# Mutating a nanobody against a Silvimonas DUF971 protein

The target is a DUF971 family protein from Silvimonas, possibly a single domain of it. Its binding site consists mainly of two strands, one near the N-terminus and one later in the chain, with their adjoining loops.

Target sequence: MTPQQVVLTAQTLLLDWGDGPLRLTHVQLRAACRCSQCEAARRQGRGQTPAQDIRITRVEPLGHYAVQLVFSDGHDRGIYPWSMLRQLAA

Starting nanobody: QVQLQESGGGLVQAGGSLRLSCAASGTILSSGAVGWYRQAPGKERELVAGITKKILIIYADSVKGRFTISRDNAKNTVYLQMNSLKPEDTAVYYCAVGFGKHLPFGEKYDYWGQGTQVTVSS

A model of the two together, with the target as the first chain:
Amino acid sequence: MTPQQVVLTAQTLLLDWGDGPLRLTHVQLRAACRCSQCEAARRQGRGQTPAQDIRITRVEPLGHYAVQLVFSDGHDRGIYPWSMLRQLAA
Amino acid sequence: QVQLQESGGGLVQAGGSLRLSCAASGTILSSGAVGWYRQAPGKERELVAGITKKILIIYADSVKGRFTISRDNAKNTVYLQMNSLKPEDTAVYYCAVGFGKHLPFGEKYDYWGQGTQVTVSS
């Protein structure tokens, strides 16, 4: 389900479904990317902690189920279902 | 044809507050993404805050926690509430509206206001 509000700041992506704000840091979101490249790297033991200064540079909703997040390291393959984001913030 | 008009600028002491308004005829502000930009002398225009037609709001790093963008569709007006103002916030502030699908990120806005001066004294 699409949140009622999404707020991007320098520190967090804030999400609110009407039951209060949930906040995820940019580092948490970059580390949680489940694109095929990131998943393959984790399986091969090459998963990396993102740079602490990583930033989301673009937020692009994809239909009504997910959002694409583009990061300052050039990574643009991250697709995040809204349900995944809600679970991460829990 | 389409005119955006900013208001609410002026001179304020550091630590003070101002509320900028952006008004337009018709429903143009409720139909698109709206951005507040500022330009200080000798600097490039920069996005301060943006609000899409739907759910996304973005704030620039330099104004986080101090500024709030909001939209009143009944009045066809977008606001920028500016609190805890600093001398570095001194600039001409512009509202803009656009219909590109990637706004407020890196795309050209279709219509711009004339700007309102904000001056923050120390």

Numbering is sequential along each chain, and residues belong to the binder unless marked as the target's. Initially, CDR2 residues I55 to Y59 run along the first strand, making backbone hydrogen bonds to target V6 and L8. In CDR3, H102 and F105 reach the second strand, target T57 to P61.

All structures and binding effects here are computed, and none has been tested experimentally. Each variant is made from, and compared with, the best design so far, called the reference.

## 1. G106D

Q: With G106D, does the binder hold onto the target any differently?

A: Yes, it is predicted to hold on better. Neither glycine nor aspartate at this CDR3 position touches the target consistently, so the contacts do not explain the gain. G106D is carried forward.

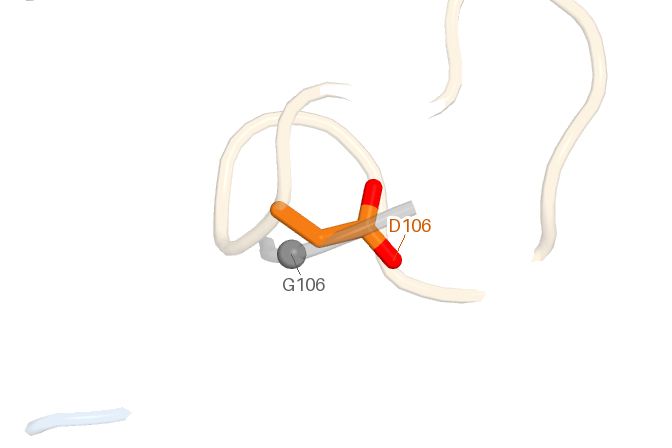
G106D has no target residue near enough to draw; close-ups show old side chains in gray, new ones in orange and target residues in blue. Each close-up shows one of several predicted models, with close polar atoms joined by dashes; a bond that most other predictions lack is treated as absent in the text.

## 2. I57T

Q: Does I57T render the binder less effective?

A: Yes, predicted binding is far worse. I57 lies against target Q5 and V7 while its backbone bonds to target V6 and L8. The variant has no reliable pose, but the smaller, polar threonine plausibly covers this strand poorly. I57 stays.

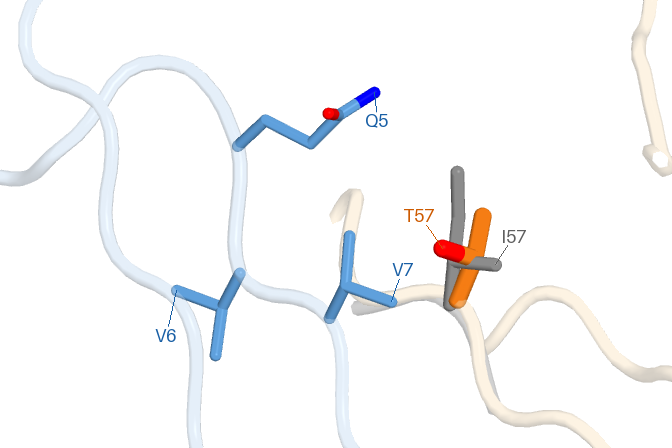
I57T, overlaid on the reference pose, beside target Q5, V6 and V7.

## 3. L56D

Q: Does the L56D variant retain, exceed or fall short of the reference's binding?

A: It is predicted to fall far short. L56 spans both strands by touching target V6 and V59. The variant cannot be placed with confidence, though burying a charge between valines is likely to be costly. L56 stays.

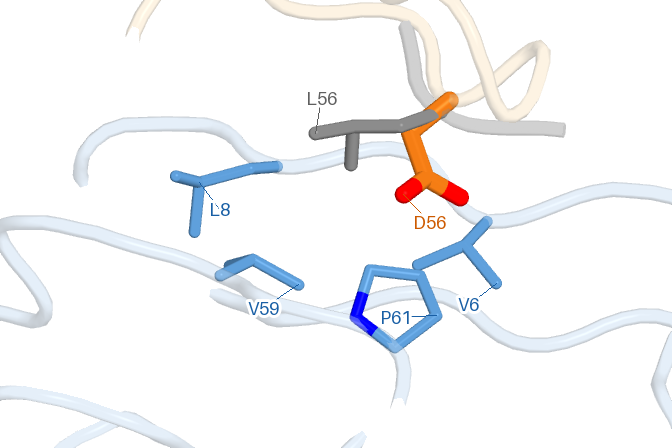
L56D, overlaid on the reference pose, beside target V6, L8, V59 and P61.

## 4. H102G

Q: Does H102G disrupt association with the target?

A: Yes, modeled association weakens. H102 rests on target R58 and hydrogen-bonds to target E60. Glycine has no side chain for either job, which may explain the loss, although the variant's pose is uncertain. The reference is unchanged.

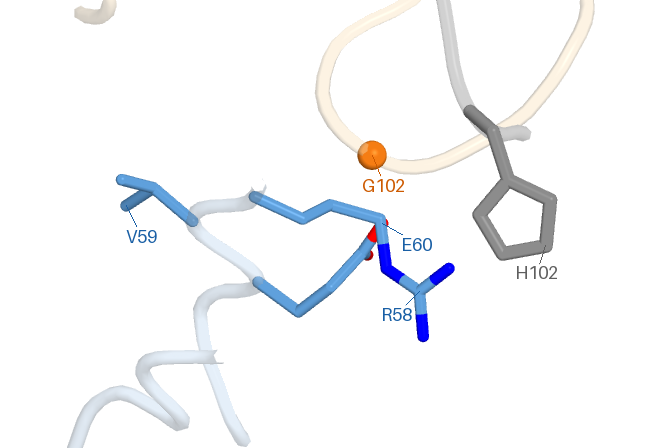
H102G, overlaid on the reference pose, beside target R58, V59 and E60.

## 5. L56I

Q: Does L56I make this a better binder?

A: No, predicted binding is about the same. Isoleucine keeps leucine's nonpolar contacts with target V6 and V59 and adds target P61, without evident benefit. It is not adopted.

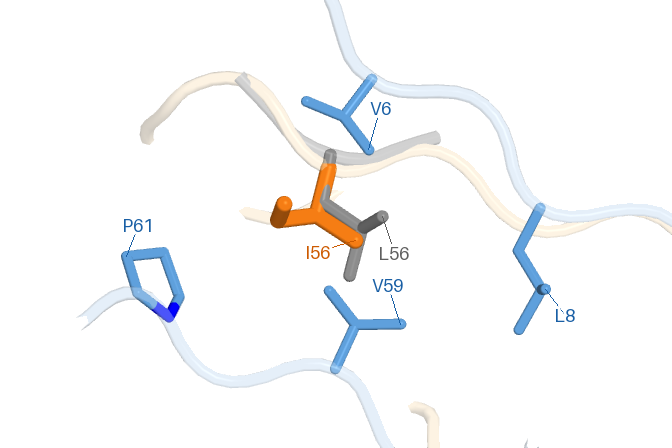
L56I with target V6, L8, V59 and P61.

## 6. P104G+F105Y+E107I

Q: If we swap in P104G+F105Y+E107I, does the binder's hold change?

A: Yes, the computed hold improves. In CDR3, P104 and E107 have no lasting contacts, whereas G104 grazes target T57 and R58, and I107 leans on target R58. F105 touches target L8 and T57 to V59; Y105 keeps the first contact, hydrogen-bonds to the backbone of target A10 and pairs its own backbone with target T57.

Elsewhere, I55 reaches target W82, L56 reaches target P61, and H102 trades its hydrogen bond to target E60 for packing. The loop may settle differently, but no single mutation can be credited. All three are carried forward.

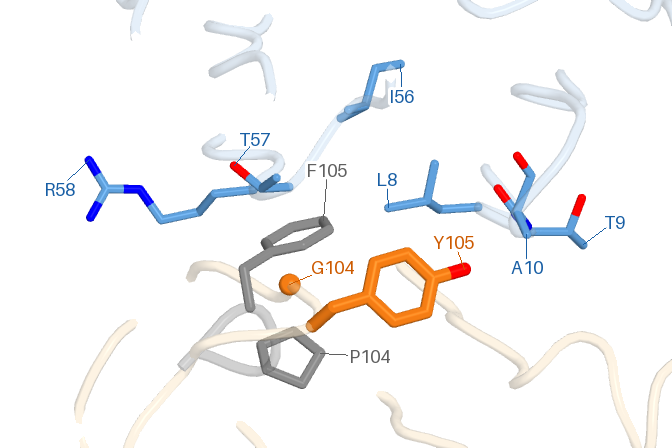
F105Y and P104G, with the old binder overlaid on the new pose, beside target L8 to A10 and I56 to R58.

## 7. I57T

Q: Does I57T render this new reference less effective?

A: Yes, far less effective in the prediction. Threonine keeps the backbone bonds to target V6 and L8 and even adds a hydrogen bond to the former's backbone. However, packing on target Q5 and V7 disappears, and I55 leaves target W82. An extra polar bond apparently cannot replace that packing. I57 stays.

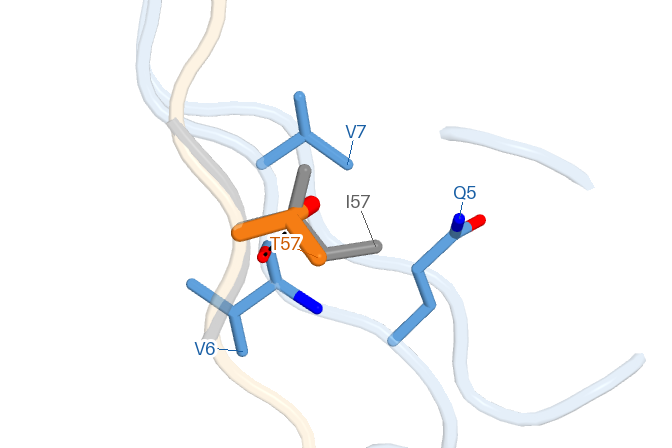
I57T with target Q5, V6 and V7.

## 8. L56I

Q: Does L56I retain, exceed or fall short of the current reference's binding?

A: It is predicted to fall short. Leucine now touches target P61 already, so isoleucine adds nothing and gives up target V6. Y105 also loses target L8, and I107 loses target R58. A swap that is neutral in one background can be costly in another. L56 stays.

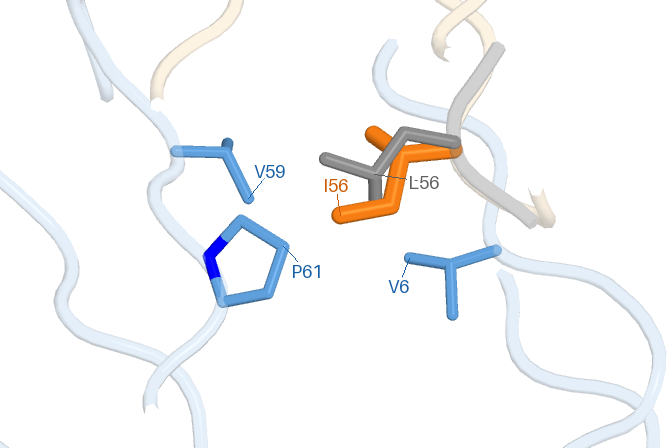
L56I with target V6, V59 and P61.

## 9. I57L

Q: Does I57L disrupt association with the target?

A: Yes, association is expected to weaken. Leucine keeps the backbone bonds and still touches target Q5 and V7, so the contacts leave this unexplained. Isoleucine branches at its beta carbon, which may better suit a strand. I57 stays.

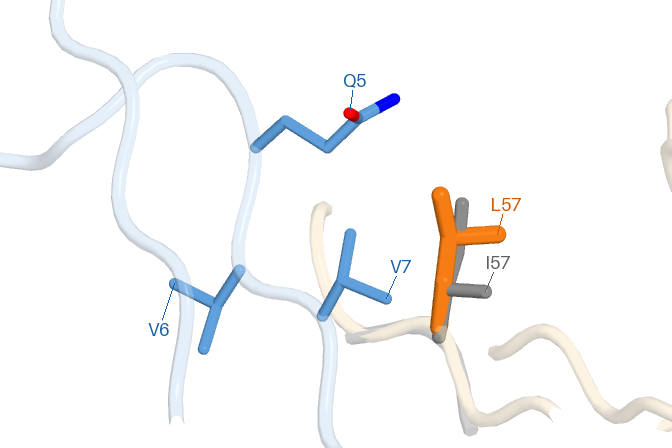
I57L with target Q5, V6 and V7.

## 10. L56W+L103T+Y105N

Q: Does L56W+L103T+Y105N make this a better binder?

A: No, a far worse one by prediction. In the reference, L56 sits against target V6, V59 and P61, L103 pairs backbones with target V59, and Y105 engages target L8, A10 and T57. No dependable pose emerges for the variant. Tryptophan may crowd the site, but the three effects cannot be separated, and none of the mutations is kept.

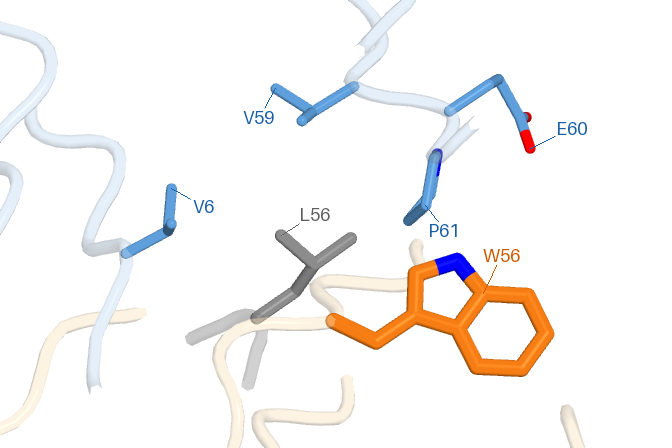
L56W with target V6, V59, E60 and P61.

## 11. I55L

Q: With I55L, does the binder hold on any differently?

A: Yes, its predicted hold is far weaker. I55 contacts target P3, Q4, V6 and W82. Leucine keeps the backbone bond but touches only target Q5 and V6, while Y105 loses target L8. Since the two side chains are isomers, shape seems to matter. I55 stays.

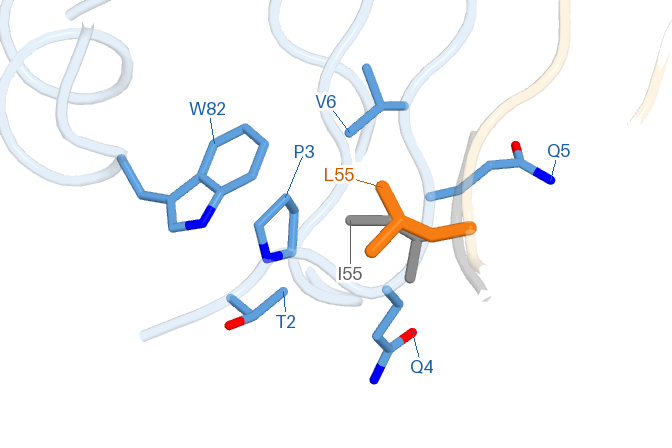
I55L with target T2 to V6 and W82.

## 12. H102G

Q: Does H102G render the current reference less effective?

A: No, it is predicted to be more effective. Histidine rests on target R58 and E60, whereas glycine only brushes target V59 to P61. K101 gains target P61, and Y105 shifts its packing from target L8 to target T57.

Unlike in variant 4, histidine has no hydrogen bond to lose, which may let the benefit of a flexible glycine prevail. H102G is carried forward.

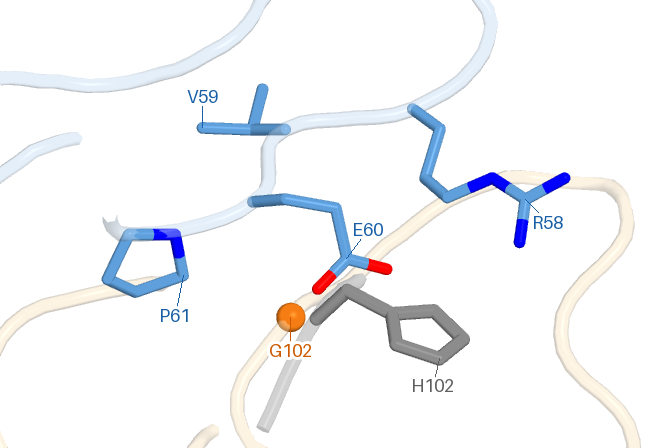
H102G with target R58 to P61.

## 13. I58T

Q: Does I58T retain, exceed or fall short of the reference's binding?

A: Its computed binding falls far short. Both residues touch target L8, and threonine adds a hydrogen bond to that residue's backbone. No lost contact explains the drop, but a small polar side chain probably shields the target's leucine less well. The mutation is dropped.

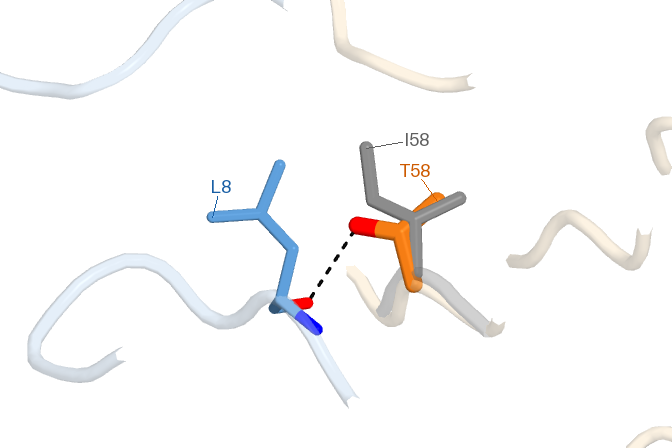
I58T with target L8.

## 14. I58L

Q: Does I58L disrupt association with the target?

A: No, modeled association improves. Leucine keeps the nonpolar contact with target L8, perhaps with a better fit, and over in CDR3, D106 gains packing against target R58. I58L is carried forward.

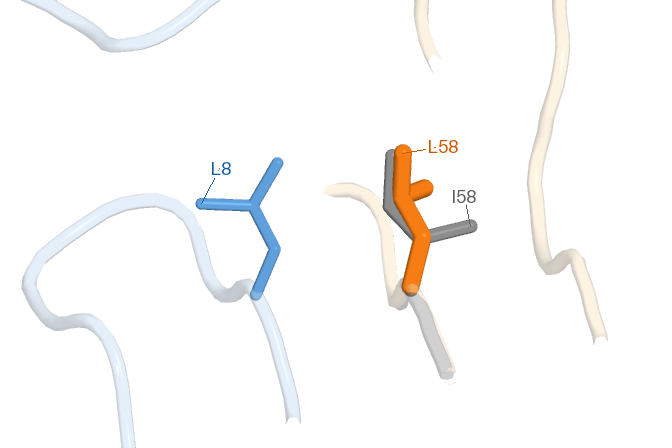
I58L with target L8.

## 15. I55R+I57L+D106N

Q: Does I55R+I57L+D106N make this a better binder?

A: No, it is predicted to be far worse. R55 keeps its backbone bond but, of isoleucine's packing partners, retains only target Q4. L57 preserves the contacts of I57. Neutral N106 loses aspartate's packing and salt bridge with target R58. L56 and K101 both leave target P61, the lysine moving to target E60.

I57L is unfavorable alone in variant 9, but each mutation's share here is unknown. None is kept.

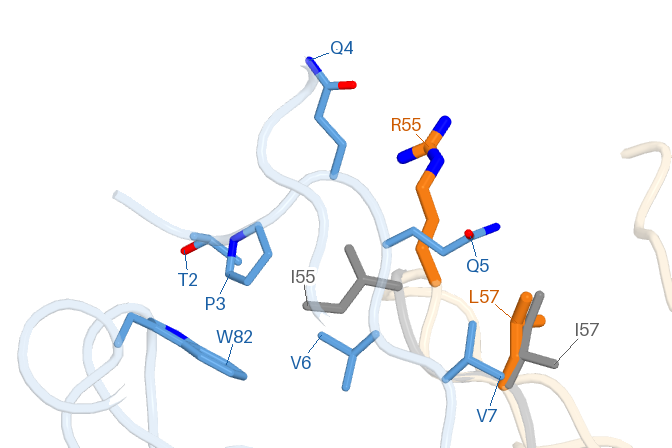
I55R and I57L with target T2 to V7 and W82.

## 16. I57W

Q: If we swap in I57W, does the binder's hold change?

A: Yes, the modeled hold drops sharply. Tryptophan keeps the backbone bonds and the contacts with target Q5 and V7, yet K101 loses target P61 and D106 stops packing against target R58. The bulky ring may shift the binder enough to loosen CDR3. I57 stays.

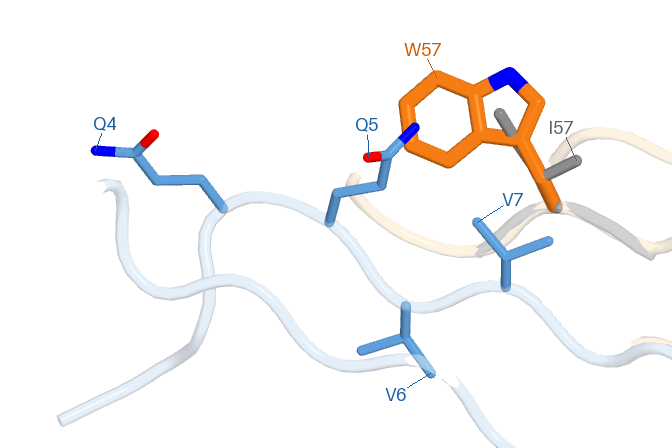
I57W with target Q4 to V7.

## 17. Y105Q

Q: Does Y105Q render the binder less effective?

A: Yes, expected binding is far weaker. Glutamine keeps the backbone bond to target T57 but loses tyrosine's packing there, and K101 leaves target P61. The rigid ring probably supports the loop in a way a flexible amide cannot. Y105 stays.

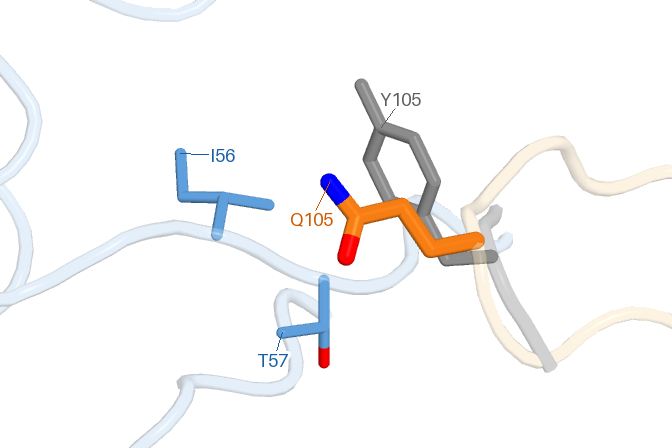
Y105Q with target I56 and T57.

## 18. I55D

Q: Does I55D retain, exceed or fall short of the reference's binding?

A: It is predicted to fall far short. Aspartate only grazes target V6, losing the backbone bond and the contacts with target P3, Q4 and W82. Framework D61 loses its hydrogen bond to target Q11, and K101 and D106 lose packing too. A short, charged side chain seems ill suited to this largely nonpolar patch. I55 stays.

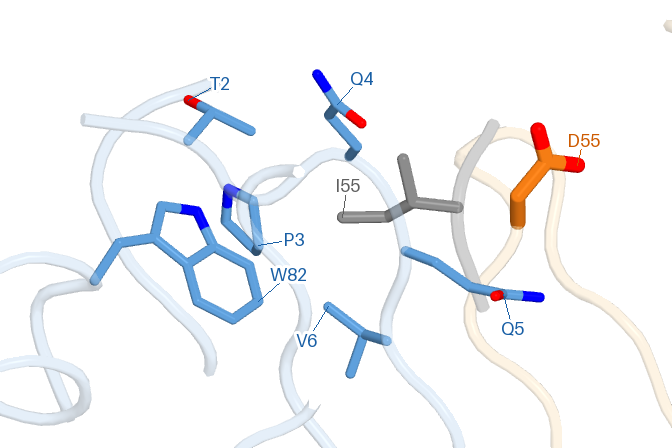
I55D with target T2 to V6 and W82.

## 19. I55F

Q: Does I55F disrupt association with the target?

A: No, predicted association is about the same. Phenylalanine keeps the backbone bond and target V6 and W82, exchanging target P3 and Q4 for target T2, Q5 and P61. Reaching target W82 may be what sets it and isoleucine apart from leucine, arginine and aspartate. The reference is unchanged.

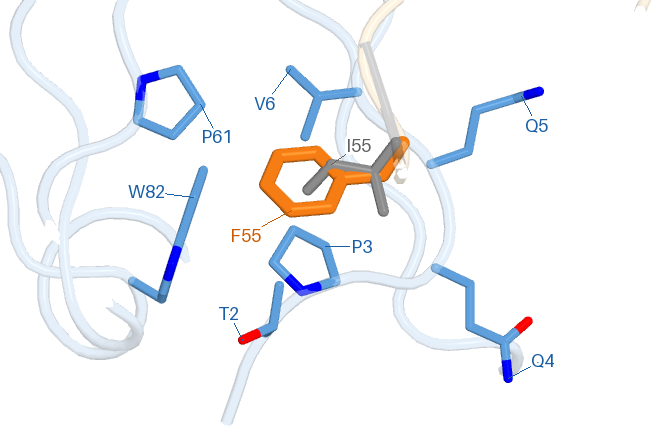
I55F with target T2 to V6, P61 and W82.

## The final design and what the target wants

The best design is variant 14, which carries I58L+H102G+P104G+F105Y+G106D+E107I. It is predicted to bind far better than the starting nanobody, and its interface is modeled with confidence.

Final sequence: QVQLQESGGGLVQAGGSLRLSCAASGTILSSGAVGWYRQAPGKERELVAGITKKILILYADSVKGRFTISRDNAKNTVYLQMNSLKPEDTAVYYCAVGFGKGLGYDIKYDYWGQGTQVTVSS

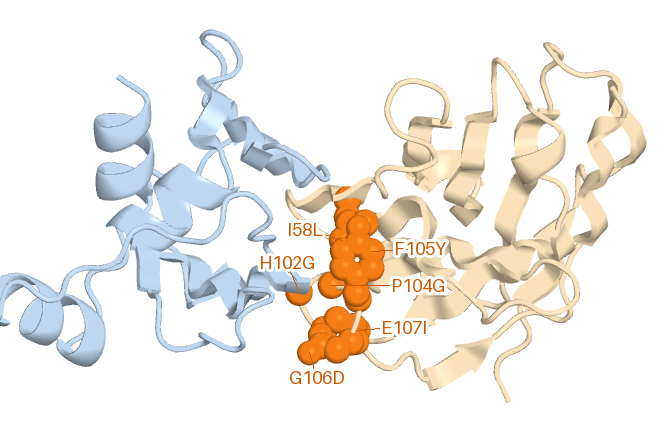
The final complex, with the target in pale blue, the binder in pale orange and side chains that differ from the start as orange spheres.

The predictions favor a CDR2 that pairs its backbone with target V6 and L8 through positions 55, 57 and 59, and covers that strand with nonpolar side chains of particular shapes. That means isoleucine or phenylalanine at 55, reaching target W82; leucine at 56, spanning both strands; isoleucine at 57, over target Q5 and V7; and leucine at 58, against target L8. Framework D61 and K64 hydrogen-bond to target Q11, though neither they nor Y59 are varied here.

In CDR3, they favor backbone bonds from L103 and Y105 to target V59 and T57, an aromatic ring at 105, and acidic D106 with nonpolar I107 beside target R58. Glycine is favored at 102 only in the remodeled loop.

They disfavor polar or charged residues at 55 to 58, leucine at 55 or 57, tryptophan at 57 and glutamine at 105. Along CDR2, an added hydrogen bond is not predicted to make up for lost nonpolar surface.